Refining a minibinder against a bacterial hemerythrin-like protein

The target was a bacterial hemerythrin-like domain-containing protein, possibly one domain of a longer chain. Its binding site was a largely helical surface mixing hydrophobic and charged side chains, and its partner was an 85-residue helical minibinder.

Target sequence: MIMKTINWRDEFSVGVDEMDRQHKKLLTMINRLIEEQHTLTDQKTIAELLDGMIDYAQEHFRAEEFLMAEYDYDRKAWQEMRHKEFIDKTLSFMTAADIGPNILSVALLDFLSSWLVNHILTEDMQYKEFFRSKGLS

Starting binder sequence: MTEEQKEELRELFEQELEIRARTLELLEENAEDRGSPGYRIVVDSFLDNARESLNVYIKGLGGEPDEEDVEAAEEIFDEIVEEYF

Computed backbone of the complex, before any changes:
Amino acid sequence: MIMKTINWRDEFSVGVDEMDRQHKKLLTMINRLIEEQHTLTDQKTIAELLDGMIDYAQEHFRAEEFLMAEYDYDRKAWQEMRHKEFIDKTLSFMTAADIGPNILSVALLDFLSSWLVNHILTEDMQYKEFFRSKGLS
Amino acid sequence: MTEEQKEELRELFEQELEIRARTLELLEENAEDRGSPGYRIVVDSFLDNARESLNVYIKGLGGEPDEEDVEAAEEIFDEIVEEYF
Repeated sequence: MIMKTINWRDEFSVGVDEMDRQHKKLLTMINRLIEEQHTLTDQKTIAELLDGMIDYAQEHFRAEEFLMAEYDYDRKAWQEMRHKEFIDKTLSFMTAADIGPNILSVALLDFLSSWLVNHILTEDMQYKEFFRSKGLS
Repeated sequence: MTEEQKEELRELFEQELEIRARTLELLEENAEDRGSPGYRIVVDSFLDNARESLNVYIKGLGGEPDEEDVEAAEEIFDEIVEEYF
């Protein structure tokens, strides 16, 4: 099965330029994994590519959570929990060696792409009006 | 949720899992059993997607999912997965 890349769309914008930039970078990293999915033929290769994406995701989450703390966003704790769940789930794929790299890579890429889009459109979109009301753009 | 809303949610979950049908087939062919680490990780990731779809669906009705809605959605998801395997 070949996963298709996900193009950025204006409806993904959360109204904060720096967060949009970081969301685009995460999308670019996931799209690169999708474009190179034929190279995901063993656990070591999968782990190496994930490591870079996880590092950036954590940097992105820290930046997002910093803004939430700076402006007293009332759903900050829920966002932190969801961010931790993403990191934990992504790392858990490294323990799934029993199903083989082909299935693992497809399921992982599906999870990463689905999570990012859903998180932006549901969780992050909630802060769009909040930050706008605080004058942040 | 009403029974009509549960049926609509079931149709949504079925459409989502149909996109993943080939992955589910390969998982059944290659996983040692349904309790194996790889099987659980993959199916749990699909359940996470289903939970988000519930959230979107209920918010589209102007509400928030409560504990009863989550339990119903999880039951629907489990029923569909059992049908595949």

Nothing was measured in a laboratory: every structure and outcome came from computational prediction.

At the start, binder Leu26, Leu27, Asn30, Ile41 and Val42 covered a mostly hydrophobic target patch including Phe93, Ala96, Ile99, Ile103 and Ala107. Binder Arg20, Asp48 and Glu52 formed salt bridges with target Asp110, Lys89 and Arg82, respectively. Each round modified the running best and was compared with it.

In round 1, Leu12Phe, Ile41Val and Asp44Glu left the predicted stability of the complex about unchanged. Position 12, in the binder's first helix, had no steady contact either way. In its second helix, the smaller Val41 kept target Phe93 but lost Ser92 and Ala96, while Glu44 gave up a faint contact with target Lys89. New packing of binder Ile19 against target Met1 and Met3 may have compensated. The starting design remained the running best.

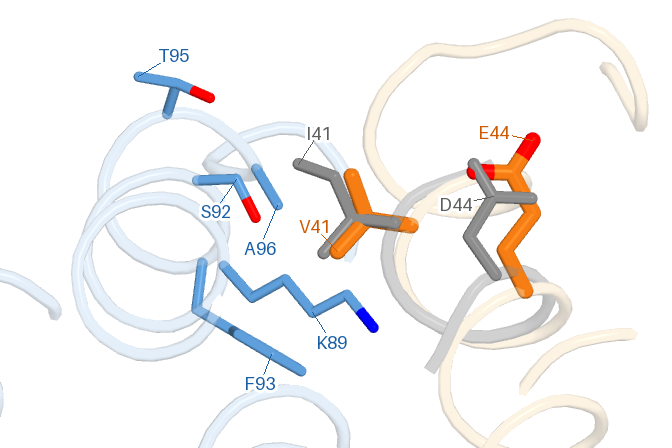
Ile41Val and Asp44Glu near target Lys89, Ser92, Phe93 and Ala96, with old side chains gray, new ones orange and target residues blue. Only one of the repeated predictions is pictured each time, with dashes for its possible hydrogen bonds; the discussion ignores those that don't recur across predictions.

Round 2 combined Ala31Ser, Phe46Pro and Glu52Leu, and was predicted to destabilize the complex greatly. No reliable binding arrangement emerged, leaving only the old contacts to reason from. Proline may have disrupted the second helix, and leucine could not preserve the salt bridge to target Arg82. Loop residue Ala31 had made no steady contact.

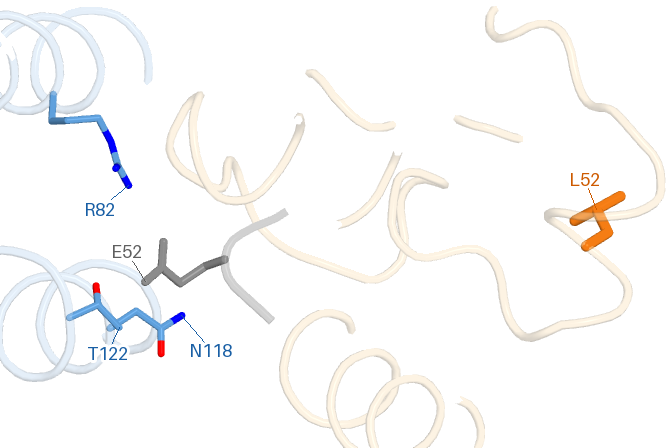
Glu52Leu, overlaid on the earlier complex, near target Arg82, Asn118 and Thr122.

In round 3, Arg10Lys alone was predicted to destabilize the complex. This first-helix arginine had no steady target partner, and lysine kept its charge, yet the binder's placement became uncertain. The contacts did not explain the result.

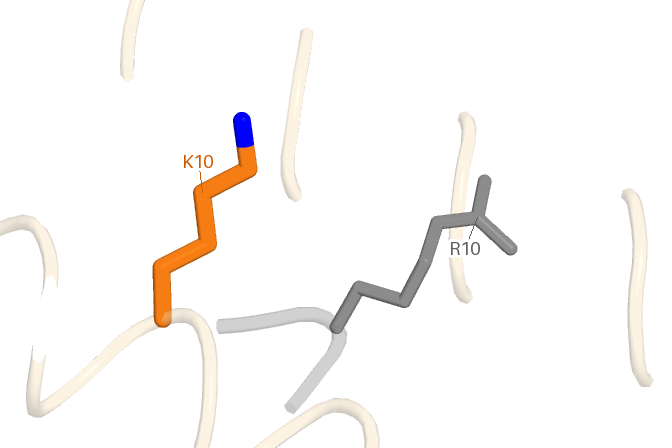
Arg10Lys, with no target residue close enough to be drawn.

Round 4 introduced Ser36Asp, Pro37Phe and Asn49Phe, with a large predicted destabilization. The binder's loop residue Ser36 had hydrogen-bonded to target Asp98, which another aspartate might repel. The phenylalanines added bulk where the second helix had only grazed the target. The variant could not be placed reliably, and no single cause was isolated.

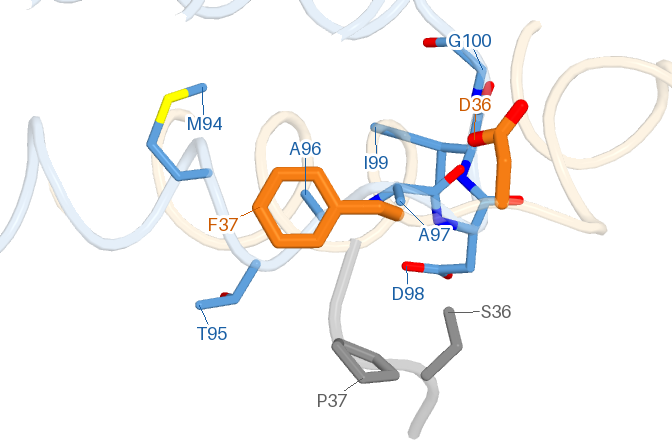
Pro37Phe and Ser36Asp, overlaid on the earlier complex, near target Thr95, Asp98 and Ile99.

Gly38Ser, Val42His and Asp44Gln, in round 5, were predicted to destabilize the complex strongly. In the second helix, Gly38 had made a backbone hydrogen bond to target Asp98, and Val42 had rested against target Ala107. Larger, more polar side chains plausibly crowded this close fit, although there was no dependable structure to check.

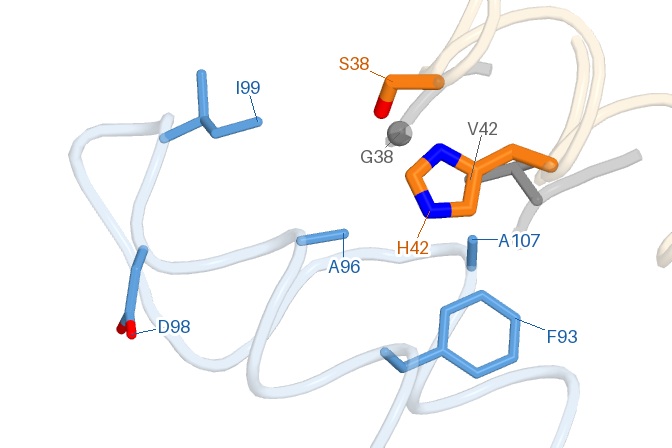
Val42His and Gly38Ser near target Phe93, Asp98, Ile99 and Ala107.

Round 6 tested Thr23Gln, which was predicted to destabilize the complex. The first-helix threonine had lightly touched target Met1, Ile103 and Val106, whereas the variant had no convincing placement. A longer polar side chain may have fitted poorly beside these hydrophobic residues.

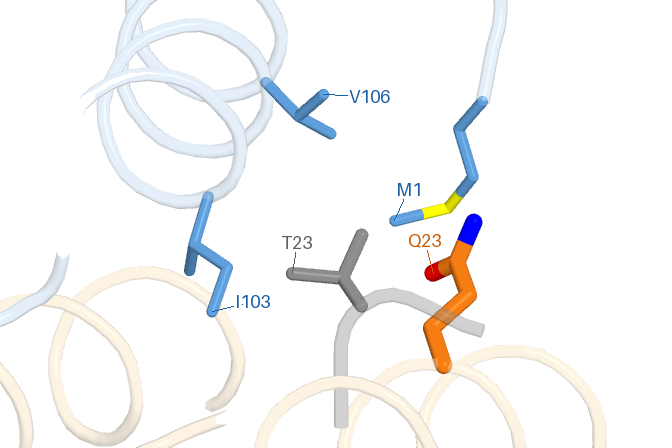
Thr23Gln near target Met1, Ile103 and Val106.

In round 7, Ser36Trp, Asp48Asn and Asn49Asp were predicted to destabilize the complex severely. Tryptophan removed the loop's hydroxyl beside target Asp98, and Asn48 lacked the charge that had paired with target Lys89. An acid one position along apparently did not make up for these changes, though the new contacts were unresolved.

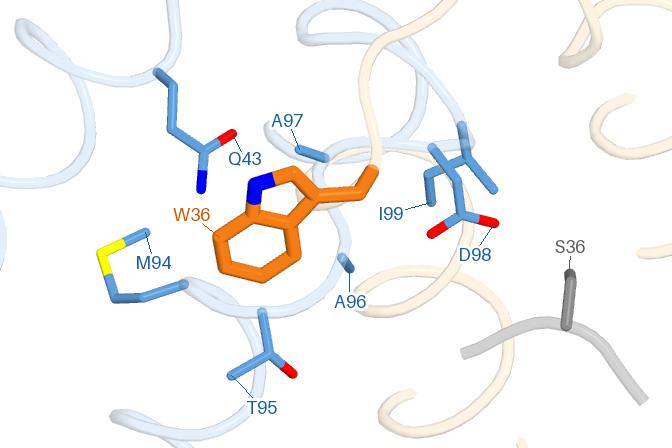
Ser36Trp, overlaid on the earlier complex, near target Gln43, Thr95, Asp98 and Ile99.

Round 8 brought Leu26Trp, Leu27Phe, Tyr39Leu and Glu52His, and a large predicted loss of stability. The two first-helix leucines had lain against target Ile103 and Ile99, where aromatic rings may have been too bulky. Binder Tyr39 had only brushed the target, while His52 gave up the negative charge facing target Arg82. No trustworthy structure separated these possibilities.

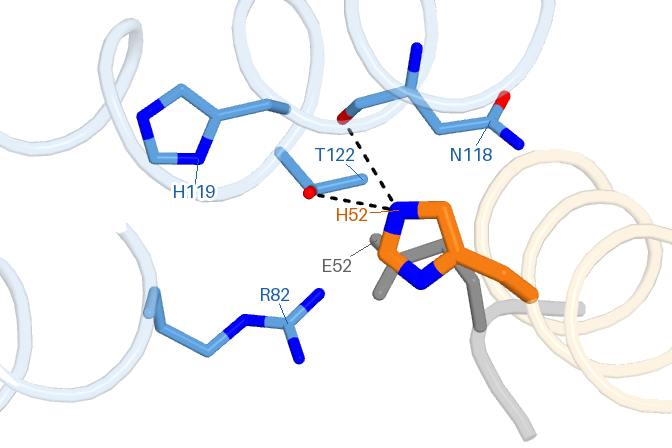
Glu52His near target Arg82, Asn118, His119 and Thr122.

Thr23Leu, Ile41Val and Asp44Glu, in round 9, were predicted to destabilize the complex, and the binding geometry became uncertain. The latter two replacements had been tolerated in round 1, so suspicion fell on Thr23Leu, although round 1 also carried Leu12Phe. Together with round 6, this suggested that position 23 suited a small side chain.

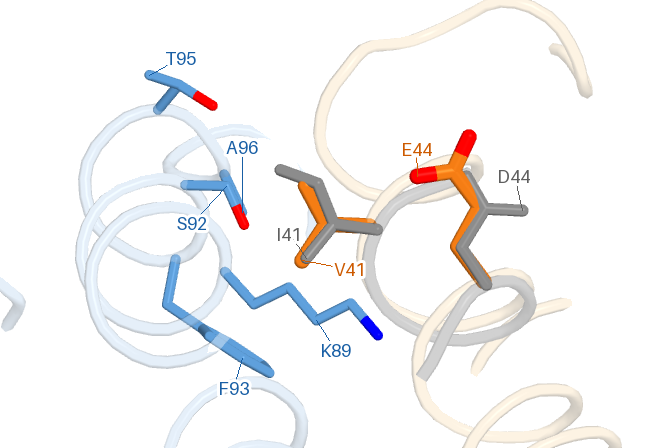
Ile41Val and Asp44Glu near target Lys89, Ser92, Phe93 and Ala96.

Round 10 tried Ser36Arg, Val42Phe and Glu52Thr, which were predicted to destabilize the complex greatly. They altered the partners of target Asp98, Ala107 and Arg82 at once. Crowding and a lost salt bridge were plausible causes, but the new interface could not be modelled with confidence. The running best was still the starting design.

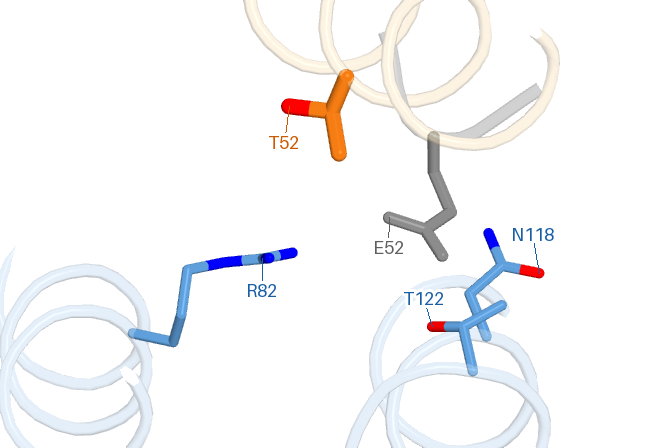
Glu52Thr, overlaid on the earlier complex, near target Arg82, Asn118 and Thr122.

In round 11, Glu8Ile, Glu16Gln, Asp33Gln and Asp44Glu were predicted to stabilize the complex, and all four were carried forward. Where first-helix Glu8 had lacked a steady partner, Ile8 packed against target Arg9, Glu11 and Phe12. Binder Gln16 and loop residue Gln33 gained light contacts, while Glu44 had no steady one.

The binder also shifted. Its Leu27 left target Ile99, but its Gln5, Gln15 and Ile19 reached target Glu11, the Lys4 backbone and Met3, respectively. Removing acids near target Glu11 and Asp98 may have eased repulsion, with isoleucine adding hydrophobic surface, but no replacement could be credited alone.

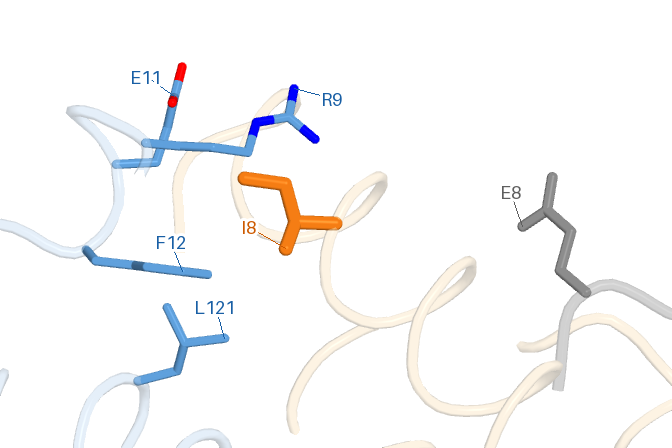
Glu8Ile, with the old binder overlaid on the new complex, near target Arg9, Glu11, Phe12 and Leu121.

Round 12 placed Glu11Gln, Leu12Phe and Leu27Pro in the first helix and was predicted to destabilize the complex, so they were dropped. Binder Glu11 had by now formed a salt bridge with target Arg9, and binder Leu12 had packed against target Ile6 and Val117. Both interactions vanished as the binder shifted, and proline may have strained the helix. Leu12Phe had been tolerated in round 1, perhaps because the position then had no contacts to lose.

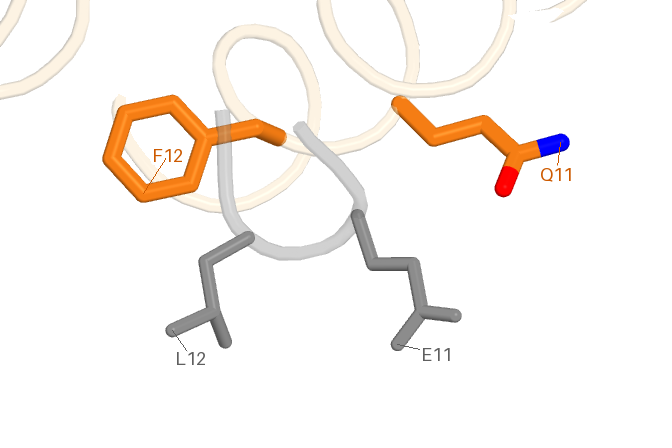
Leu12Phe and Glu11Gln, with the old binder overlaid on the new complex and no target residue close enough to be drawn.

Gln15Trp, Arg51Ala and Ala72Gly, in round 13, were predicted to stabilize the complex and entered the running best. Trp15 kept the hydrogen bond to the target's Lys4 backbone and added packing against target Ile6, Ile30, Ser113, Leu116 and Val117. Tryptophan can do both because its broad ring system carries an NH donor. Nearby, binder Thr23 gained a hydrogen bond to target Asp110. Positions 51 and 72, in the second and third helices, made no steady contact before or after, so Trp15 was the likeliest contributor, though untested alone.

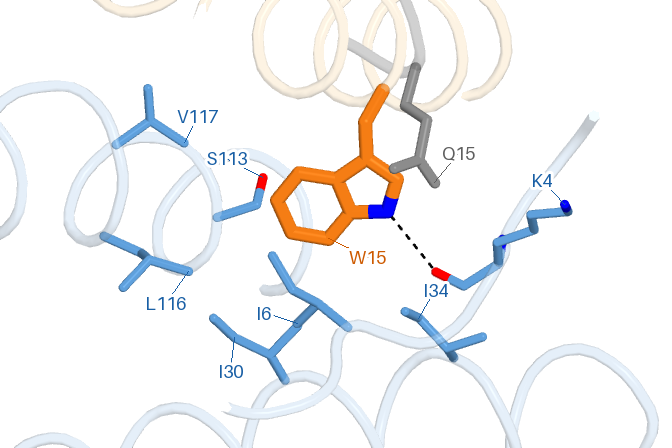
Gln15Trp near target Lys4, Ile6, Ile30, Ser113, Leu116 and Val117.

Round 14 tested Phe46Leu, which was predicted to stabilize the complex and was kept. The second-helix phenylalanine had only skimmed target Asp110, whereas leucine packed against it. Binder Thr23 traded its bond to Asp110 for one to the target's Val106 backbone and also met Ala107. Binder Ser53 gained a hydrogen bond to target Asn118 as Gln16 lost one, and Trp15 lost contact with target Val117. The smaller side chain probably let both helices settle more comfortably.

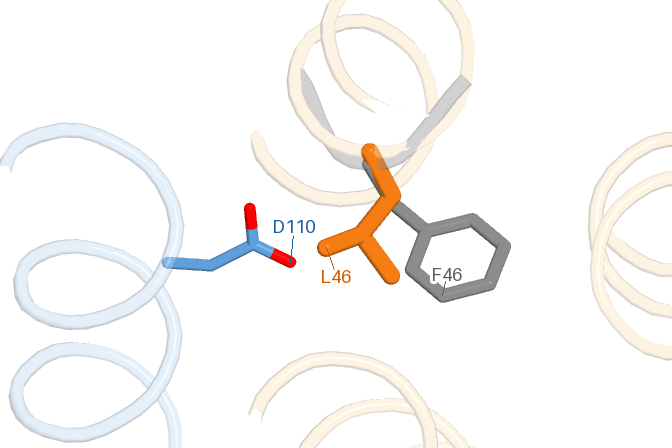
Phe46Leu beside target Asp110.

In round 15, Gln16Leu, Ser45Ala and Ser53Asn were predicted to destabilize the complex and were not retained. Leu16 extended its packing from target Val117 to Ser113 and Ser114, and Ala45 touched target Phe93 as serine had. However, second-helix Asn53 lost the hydrogen bond to target Asn118. That loss, or covering polar serines with leucine, may have outweighed the extra packing.

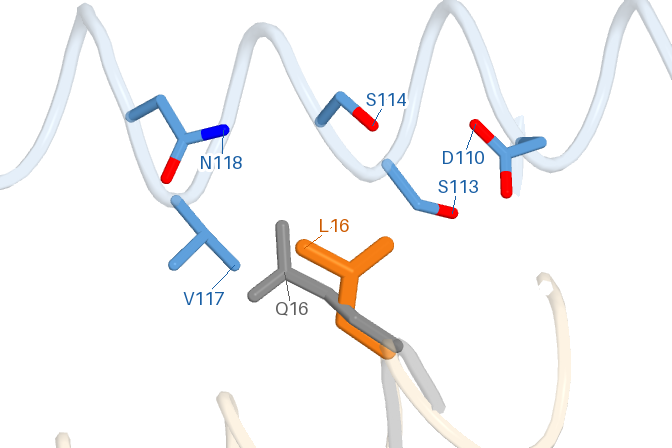
Gln16Leu near target Ser113, Ser114, Val117 and Asn118.

Round 16 combined Glu11Phe, Glu18Lys, Arg20Leu and Ser45Ala, and was predicted to destabilize the complex greatly. In the first helix, Phe11 lost the salt bridge to target Arg9, and Leu20 lost both the bridge to target Asp110 and a hydrogen bond to Ser114. Contacts at binder positions 18 and 45 were unchanged. The binder shifted, and its Trp15 parted from target Lys4, Ile6 and Ile30, suggesting that the charge pairs had helped align the helix. The running best stayed as it was.

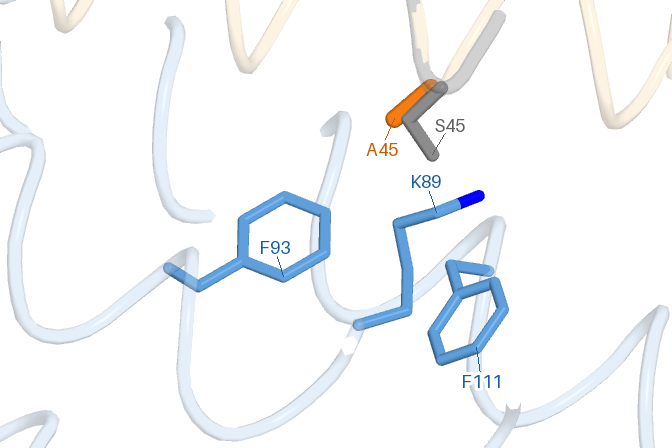
Ser45Ala near target Lys89, Phe93 and Phe111.

The best design overall came from round 14, carrying Glu8Ile, Gln15Trp, Glu16Gln, Asp33Gln, Asp44Glu, Phe46Leu, Arg51Ala and Ala72Gly. Its complex was confidently modelled and predicted to be far more stable than the starting one.

Final binder sequence: MTEEQKEILRELFEWQLEIRARTLELLEENAEQRGSPGYRIVVESLLDNAAESLNVYIKGLGGEPDEEDVEGAEEIFDEIVEEYF

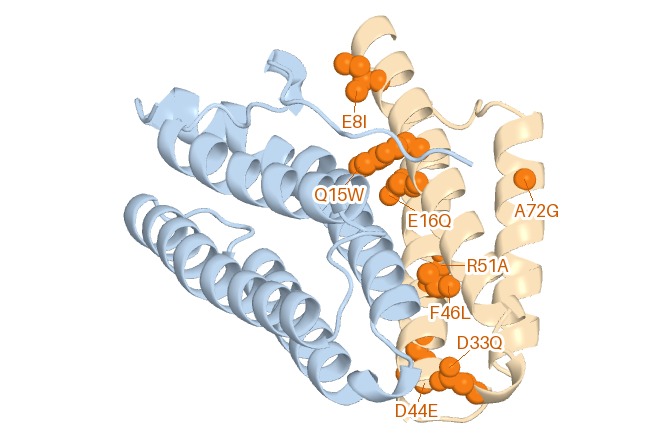
The whole final complex, with the target pale blue, the binder pale orange and side chains that differ from the start as orange spheres.

The predictions favored a binder whose first helix reached the target's N-terminal stretch, with aliphatic side chains at positions 8, 12 and 19 and a tryptophan at 15 for both packing and hydrogen bonding. They favored moderately sized hydrophobic residues at binder positions 26, 41 and 42 over the patch between target Phe93 and Ala107, and leucine over phenylalanine at 46. Around these, the preferred design kept acids at 11, 48 and 52 opposite target Arg9, Lys89 and Arg82, arginine at 20 opposite target Asp110, small hydroxyl-bearing residues at 23, 36 and 53, and glycine at 38. Mostly on the evidence of combined replacements, the predictions argued against new prolines in the contacting helices, extra bulk at 23, 36, 38 or 42, and giving up salt bridges for hydrophobic surface.